# Side-chain replacements in a nanobody against a YXWGXW repeat protein

The target is a YXWGXW repeat-containing protein from Chitinophagaceae, or possibly one domain of it.

Target sequence: MKQWINAAWMACLLCLFMSFADAQRIRVKVRPVRPTVVVKQTPSPGVGHVWIDEDWEPRGQAYGWKGGYWATPPRKGAIYVKGHWAKTRYGWEWVPGHWR

Starting nanobody: QVQLVESGGGSVQAGGSLRLSCAASGRGASELARAWFRQAPGKERENVAVINPNGQATYYAESVKGRFTISRDNAKNTVYLQMNSLKPEDTAVYYCAADRFIGPDLTSPSYYQYWGQGTQVTVSS

Predicted complex (target, then binder):
Amino acid sequence: MKQWINAAWMACLLCLFMSFADAQRIRVKVRPVRPTVVVKQTPSPGVGHVWIDEDWEPRGQAYGWKGGYWATPPRKGAIYVKGHWAKTRYGWEWVPGHWR
Amino acid sequence: QVQLVESGGGSVQAGGSLRLSCAASGRGASELARAWFRQAPGKERENVAVINPNGQATYYAESVKGRFTISRDNAKNTVYLQMNSLKPEDTAVYYCAADRFIGPDLTSPSYYQYWGQGTQVTVSS
């Protein structure tokens, strides 16, 4: 009886895990070119905010551009580590920025 | 699920102005990039303008630069297209589109996930 409840939870977790993993990994043969948008950087909203002019997120088998925004620090003293393109033997993947 | 509804279309004389609105509803609508496309009779749908989620990055097709302005009001989940100095060549059905991102090929209709039904703009001589 109790194993049926645990199996349902395990199946839900596996579905979430599969969706999460798939969304985080693509490699492209050529790094995408930044779209030809005109960007107006506004003044900083506060101390510790970082202007992100390049960010990418997987969209199907390609990347979508996310630039032109202020990133809010999650706490005082947090330091932002910029995202970058990493070269692998199968192509390029975007490594997102994060706070340390 | 995001839904888009255009309004503000109509008939105007050449040299006139119109303002189109695209109201969005649904969770996450304020986080979407928005675009205007148009389709004239017998022509393919073409990009007119693009704006990113916070309104700070824009693109305009060459044919409308200096005449059209895209803007957004995220408190109302609404994007606008101010169209000035209208020409008969601007006659088309105008569509609002949205996607989570601005892609490398921002002018391609196939990149956008959400679409409105369109609003007719007619510019007479």

Numbering is sequential along each chain rather than following an antibody scheme. All structures and binding effects described here are model predictions, not laboratory measurements.

The site combines a loop segment, P32 to T42, with strands bearing aromatic residues and the charged E57 and R59. Initially, the binder's CDR2 pairs its backbone with target V38 and K40, while CDR3 pairs with target W65 and forms salt bridges to E57 and R59. Each round modifies the current lead, beginning with this design.

## Round 1: R100H and F101G

R100H with F101G, both in CDR3, is predicted to impair binding severely. Binder R100 loses its salt bridge to target E57, and glycine removes the ring lying against target E57, R59, G64 and K66. The variant cannot be placed reliably and is discarded.

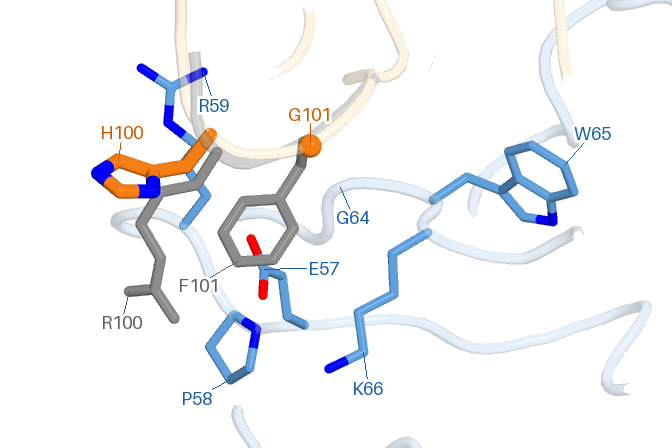
F101G and R100H near target E57, R59 and G64, with old side chains gray, new ones orange and target residues blue. The close-ups each come from a single predicted structure, whose polar contacts are dashed; the text follows the consensus of the predictions, so the two can differ.

## Round 2: N54S and F101G

Pairing N54S in CDR2 with F101G raises computed binding greatly, and both are retained. Serine keeps the hydrogen bond to target G68's backbone and adds packing against Y69. Glycine only grazes target G64 and W65, but binder R100 now packs against E57, perhaps using the freed space.

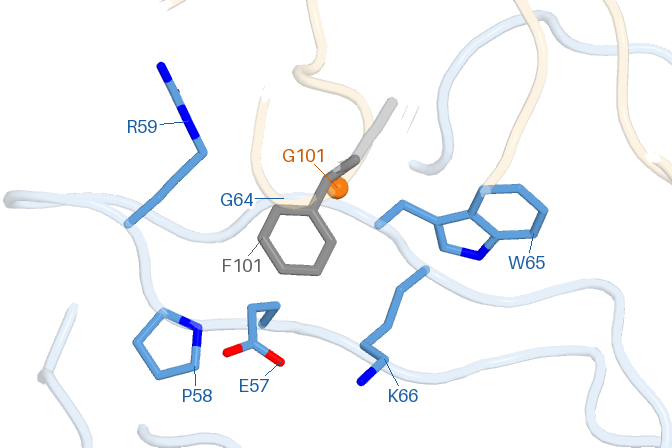
F101G beside target E57, R59, G64 and K66.

## Round 3: N52S and R100H

With N52S and R100H, the nanobody is far less likely to bind, by the model, and has no dependable pose. In the current lead, CDR2's N52 hydrogen-bonds to the backbone of target G67 and G68, which a shorter serine may not reach.

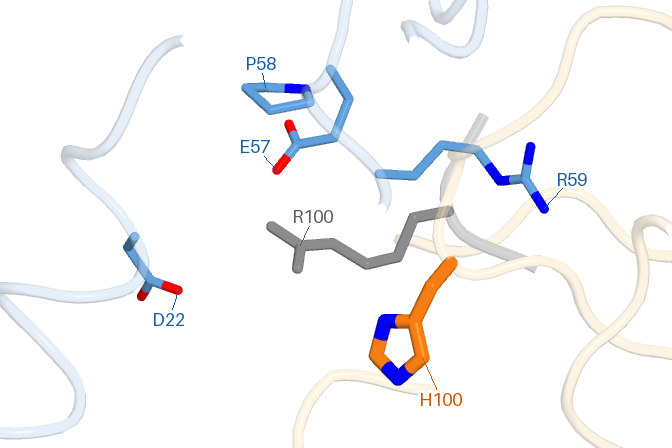
R100H near target E57 and R59, with the variant overlaid on the earlier pose.

## Round 4: G101Y and I102L

G101Y with I102L is markedly inferior by the score. Tyrosine hydrogen-bonds to target E57 and fills the old phenylalanine site, but binder D99 and R100 lose their packing. Leucine keeps the backbone bond to target W65 while losing P35 and V37, suggesting that isoleucine's branching fits better.

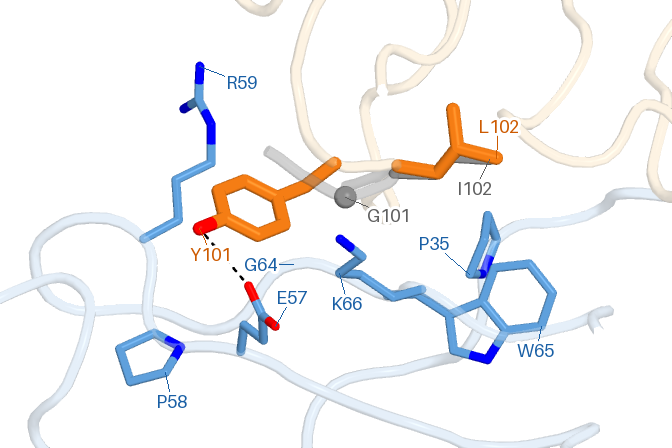
G101Y and I102L among target P35, E57, R59 and W65.

## Round 5: R100H and D105G

R100H with D105G leaves computed binding essentially unchanged, so neither is adopted. Histidine trades the salt bridge for a hydrogen bond to target E57 and packs against E57 and R59, while binder G101 gains a backbone bond to E57. Binder position 105 makes no lasting contact either way.

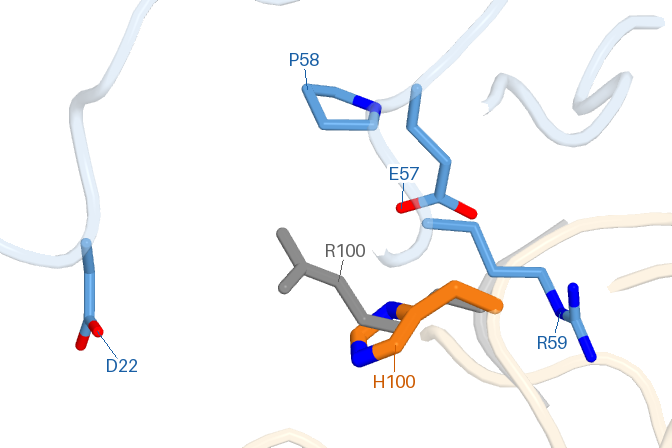
R100H beside target E57, P58 and R59.

## Round 6: Y59I and D99N

The model finds Y59I with D99N highly damaging and gives no trustworthy complex. CDR2's Y59 only brushes target T36 and V37, whereas CDR3's D99 forms a salt bridge with target R59. Neutralizing that aspartate is a plausible cause.

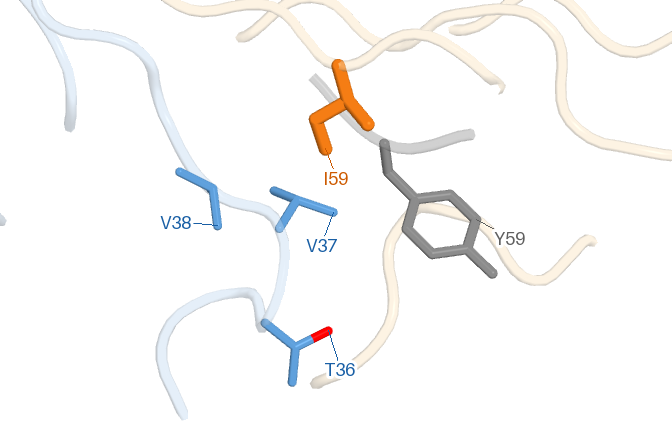
Y59I beside target T36, V37 and V38.

## Round 7: Y59K and G101L

Computed binding falls sharply with Y59K and G101L. Lysine packs against target T36 and V37, and leucine against E57, R59, G64 and K66. Yet binder D99 and R100 again lose their packing, suggesting that bulk at 101 displaces its neighbors.

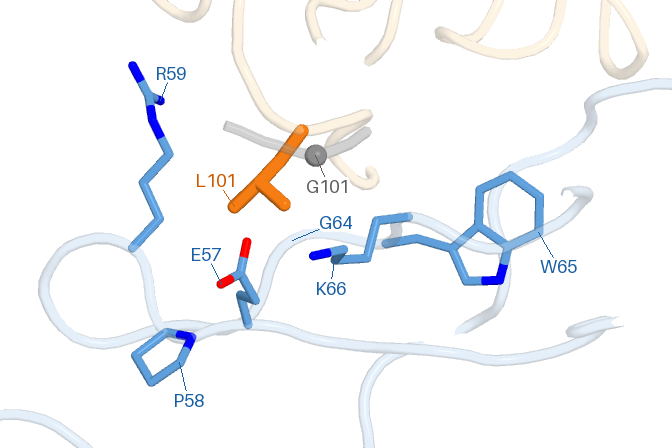
G101L against target E57, R59, G64 and K66.

## Round 8: R100Y and I102L

R100Y with I102L is predicted to impair binding substantially. Tyrosine rests against target E57 but cannot replace the salt bridge. Leucine retains target P35 and the backbone bond to W65, losing packing against V37 and W65. Either loss could be responsible.

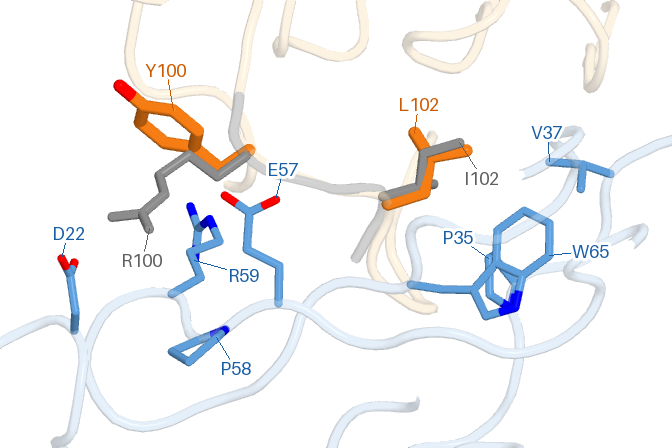
R100Y and I102L near target P35, V37, E57 and W65.

## Round 9: R27W and S54R

The variant carrying R27W and S54R is far inferior by the score. Position 27, in CDR1, has no persistent target contact with either residue. Arginine at binder 54 still meets target Y69 but loses the bond to G68's backbone, which probably requires a short polar side chain.

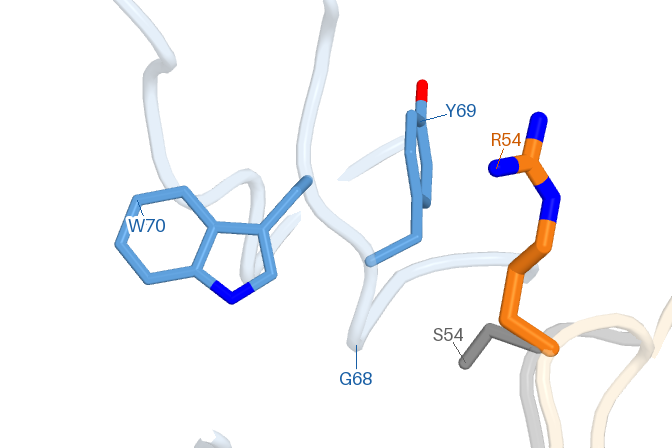
S54R near target G68, Y69 and W70.

## Round 10: A57D and R100Y

A57D with R100Y is predicted to be very damaging, leaving the pose uncertain. CDR2's A57 sits against target V37, V39 and W65, a nonpolar patch where burying a carboxylate should be costly. Tyrosine also removes the charge facing target E57.

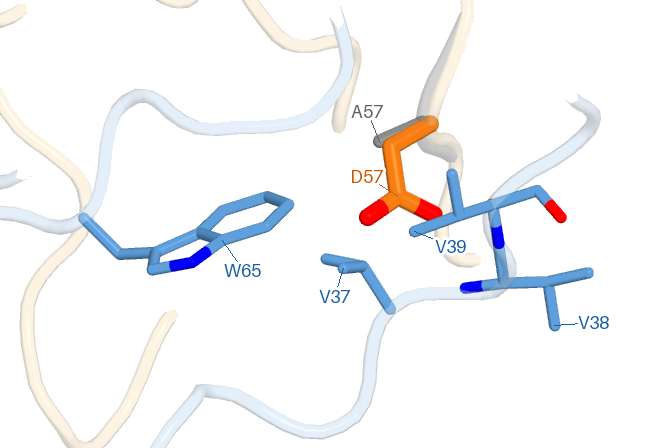
A57D near target V37, V39 and W65, with the variant superimposed on the earlier pose.

## Round 11: R27M and L106Q

R27M with L106Q makes binding much less likely, by the model, and no reliable pose emerges. Binder R27 has no stable contact, and CDR3's L106 only skims target P35, T36 and V37. Glutamine may suit this largely nonpolar surface poorly, but such light contacts hardly explain the decline.

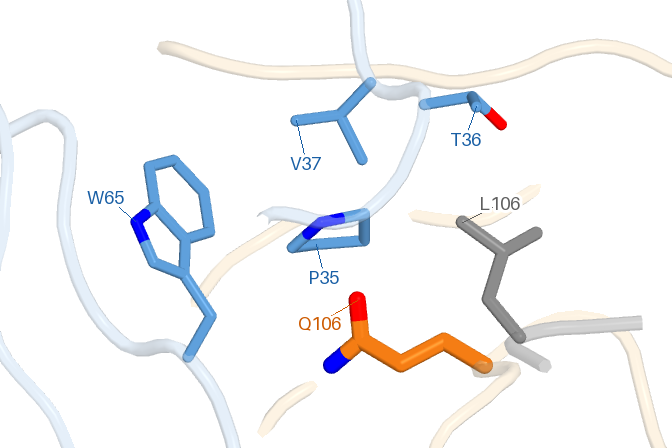
L106Q near target P35, T36 and V37, with the variant laid over the earlier pose.

## Round 12: R100H and L106F

R100H with L106F is predicted to improve binding, and the variant becomes the current lead. Histidine and binder G101 repeat their round 5 contacts. The larger phenylalanine packs against target P35 and V37, although binder A57 loses V37. Round 5's neutral result hints that the phenylalanine contributes, without isolating it.

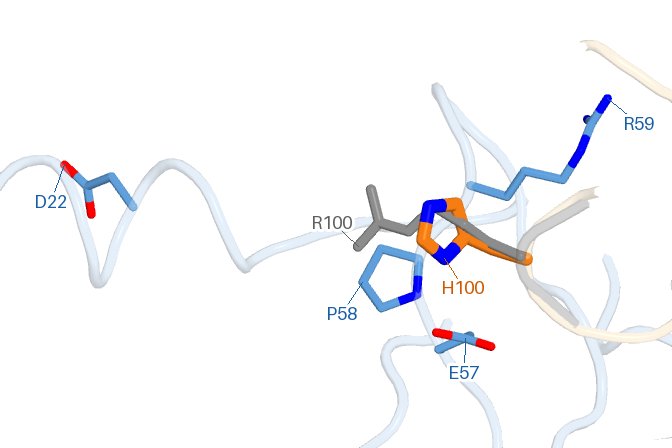
R100H alongside target E57 and R59.

## Round 13: A57R and H100R

Computed binding drops steeply with A57R and H100R, and the complex cannot be modelled with confidence. Arginine at binder 100 served in earlier leads, so suspicion falls on binder 57, where a long, charged side chain replaces a methyl group against target V39 and W65.

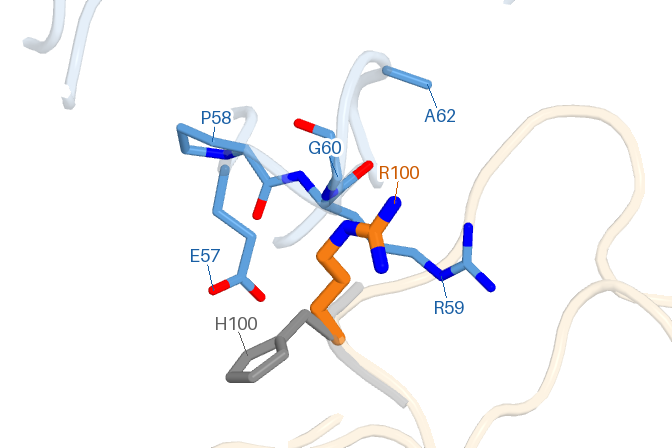
H100R near target E57 and R59, with the variant placed on the earlier pose.

## Round 14: N52G and G101F

N52G with G101F is greatly inferior by the score and yields no credible pose. Glycine removes the amide that bonds to target G67 and G68. Phenylalanine restores bulk at binder 101, possibly disturbing its backbone bond to target E57.

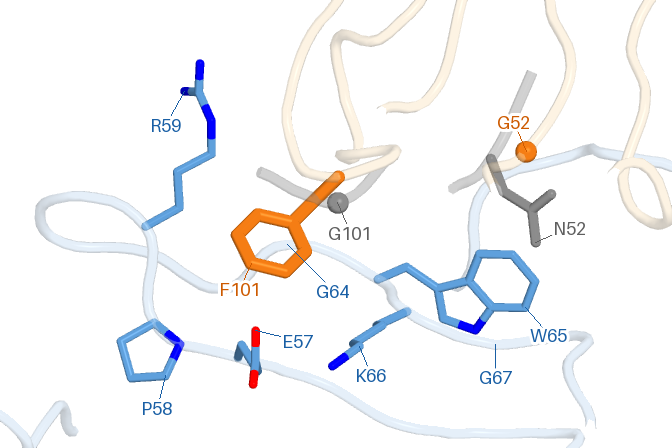
N52G and G101F near target E57, R59, K66 and G67.

## Round 15: D99T and P104L

D99T with P104L, both in CDR3, lowers computed binding, though less drastically. Threonine offers target R59 a hydrogen bond in place of a salt bridge and packing. Leucine adds contact with target V33, apparently without compensating, so the current lead stands.

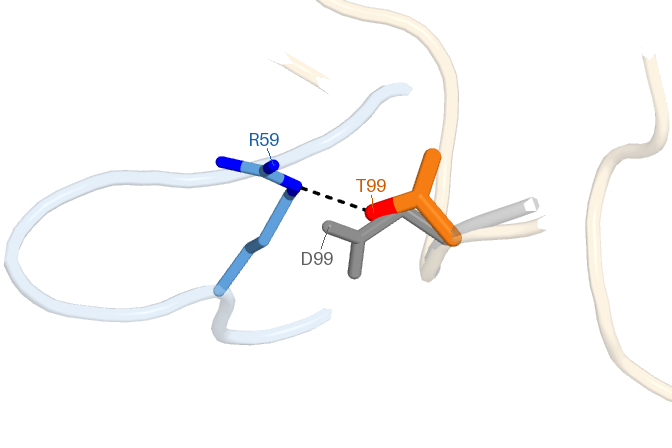
D99T beside target R59.

## Round 16: P53S and D105G

P53S in CDR2 with D105G in CDR3 is predicted to be advantageous, and both are kept. Neither position contacts the target consistently, so the effect is presumably indirect, perhaps through loop flexibility. Binder P104 gains packing against target P32, while F106 loses V37.

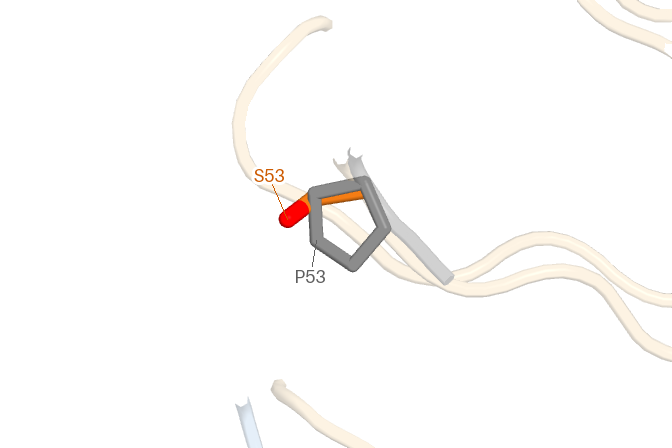
P53S, with no target residue close enough to draw.

## The resulting design and what the target favors

The round 16 variant is the best overall. It carries P53S, N54S, R100H, F101G, D105G and L106F, has a confidently modelled interface, and is predicted to bind far better than the starting nanobody.

Final sequence: QVQLVESGGGSVQAGGSLRLSCAASGRGASELARAWFRQAPGKERENVAVINSSGQATYYAESVKGRFTISRDNAKNTVYLQMNSLKPEDTAVYYCAADHGIGPGFTSPSYYQYWGQGTQVTVSS

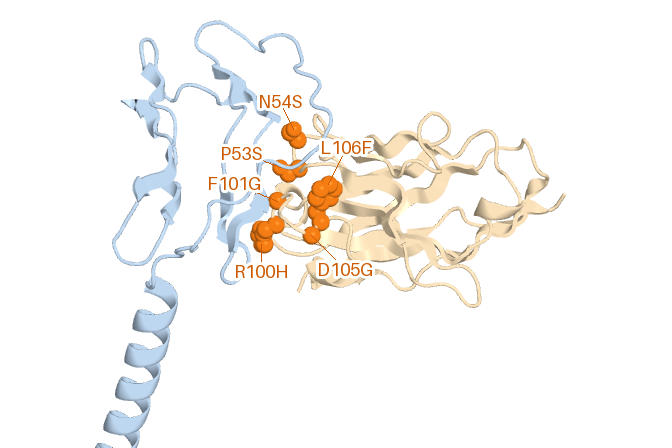
The final complex, with the target pale blue, the binder pale orange and side chains that differ from the start as orange spheres.

Because replacements came in pairs, individual preferences remain inferences. In CDR2, the predictions favor short polar residues, N52 and S54, bonding to the backbone of target G67 and G68, and a small nonpolar A57 against target W65. Binder Q56 and T58, never varied, pair with the backbone of target K40 and V38.

In CDR3, they favor aspartate at 99 beside target R59, histidine or arginine at 100 facing E57, and glycine at 101. Binder I102 bonds to the backbone of target W65 and covers P35 and V37, with F106 also against P35 and the unvaried Y111 holding R59.

The predictions disfavor charge at binder 57, arginine at 54, shortening 52, neutralizing 99, tyrosine at 100, leucine at 102 and glutamine at 106. They also disfavor refilling position 101, where added contacts repeatedly accompany poorer computed binding.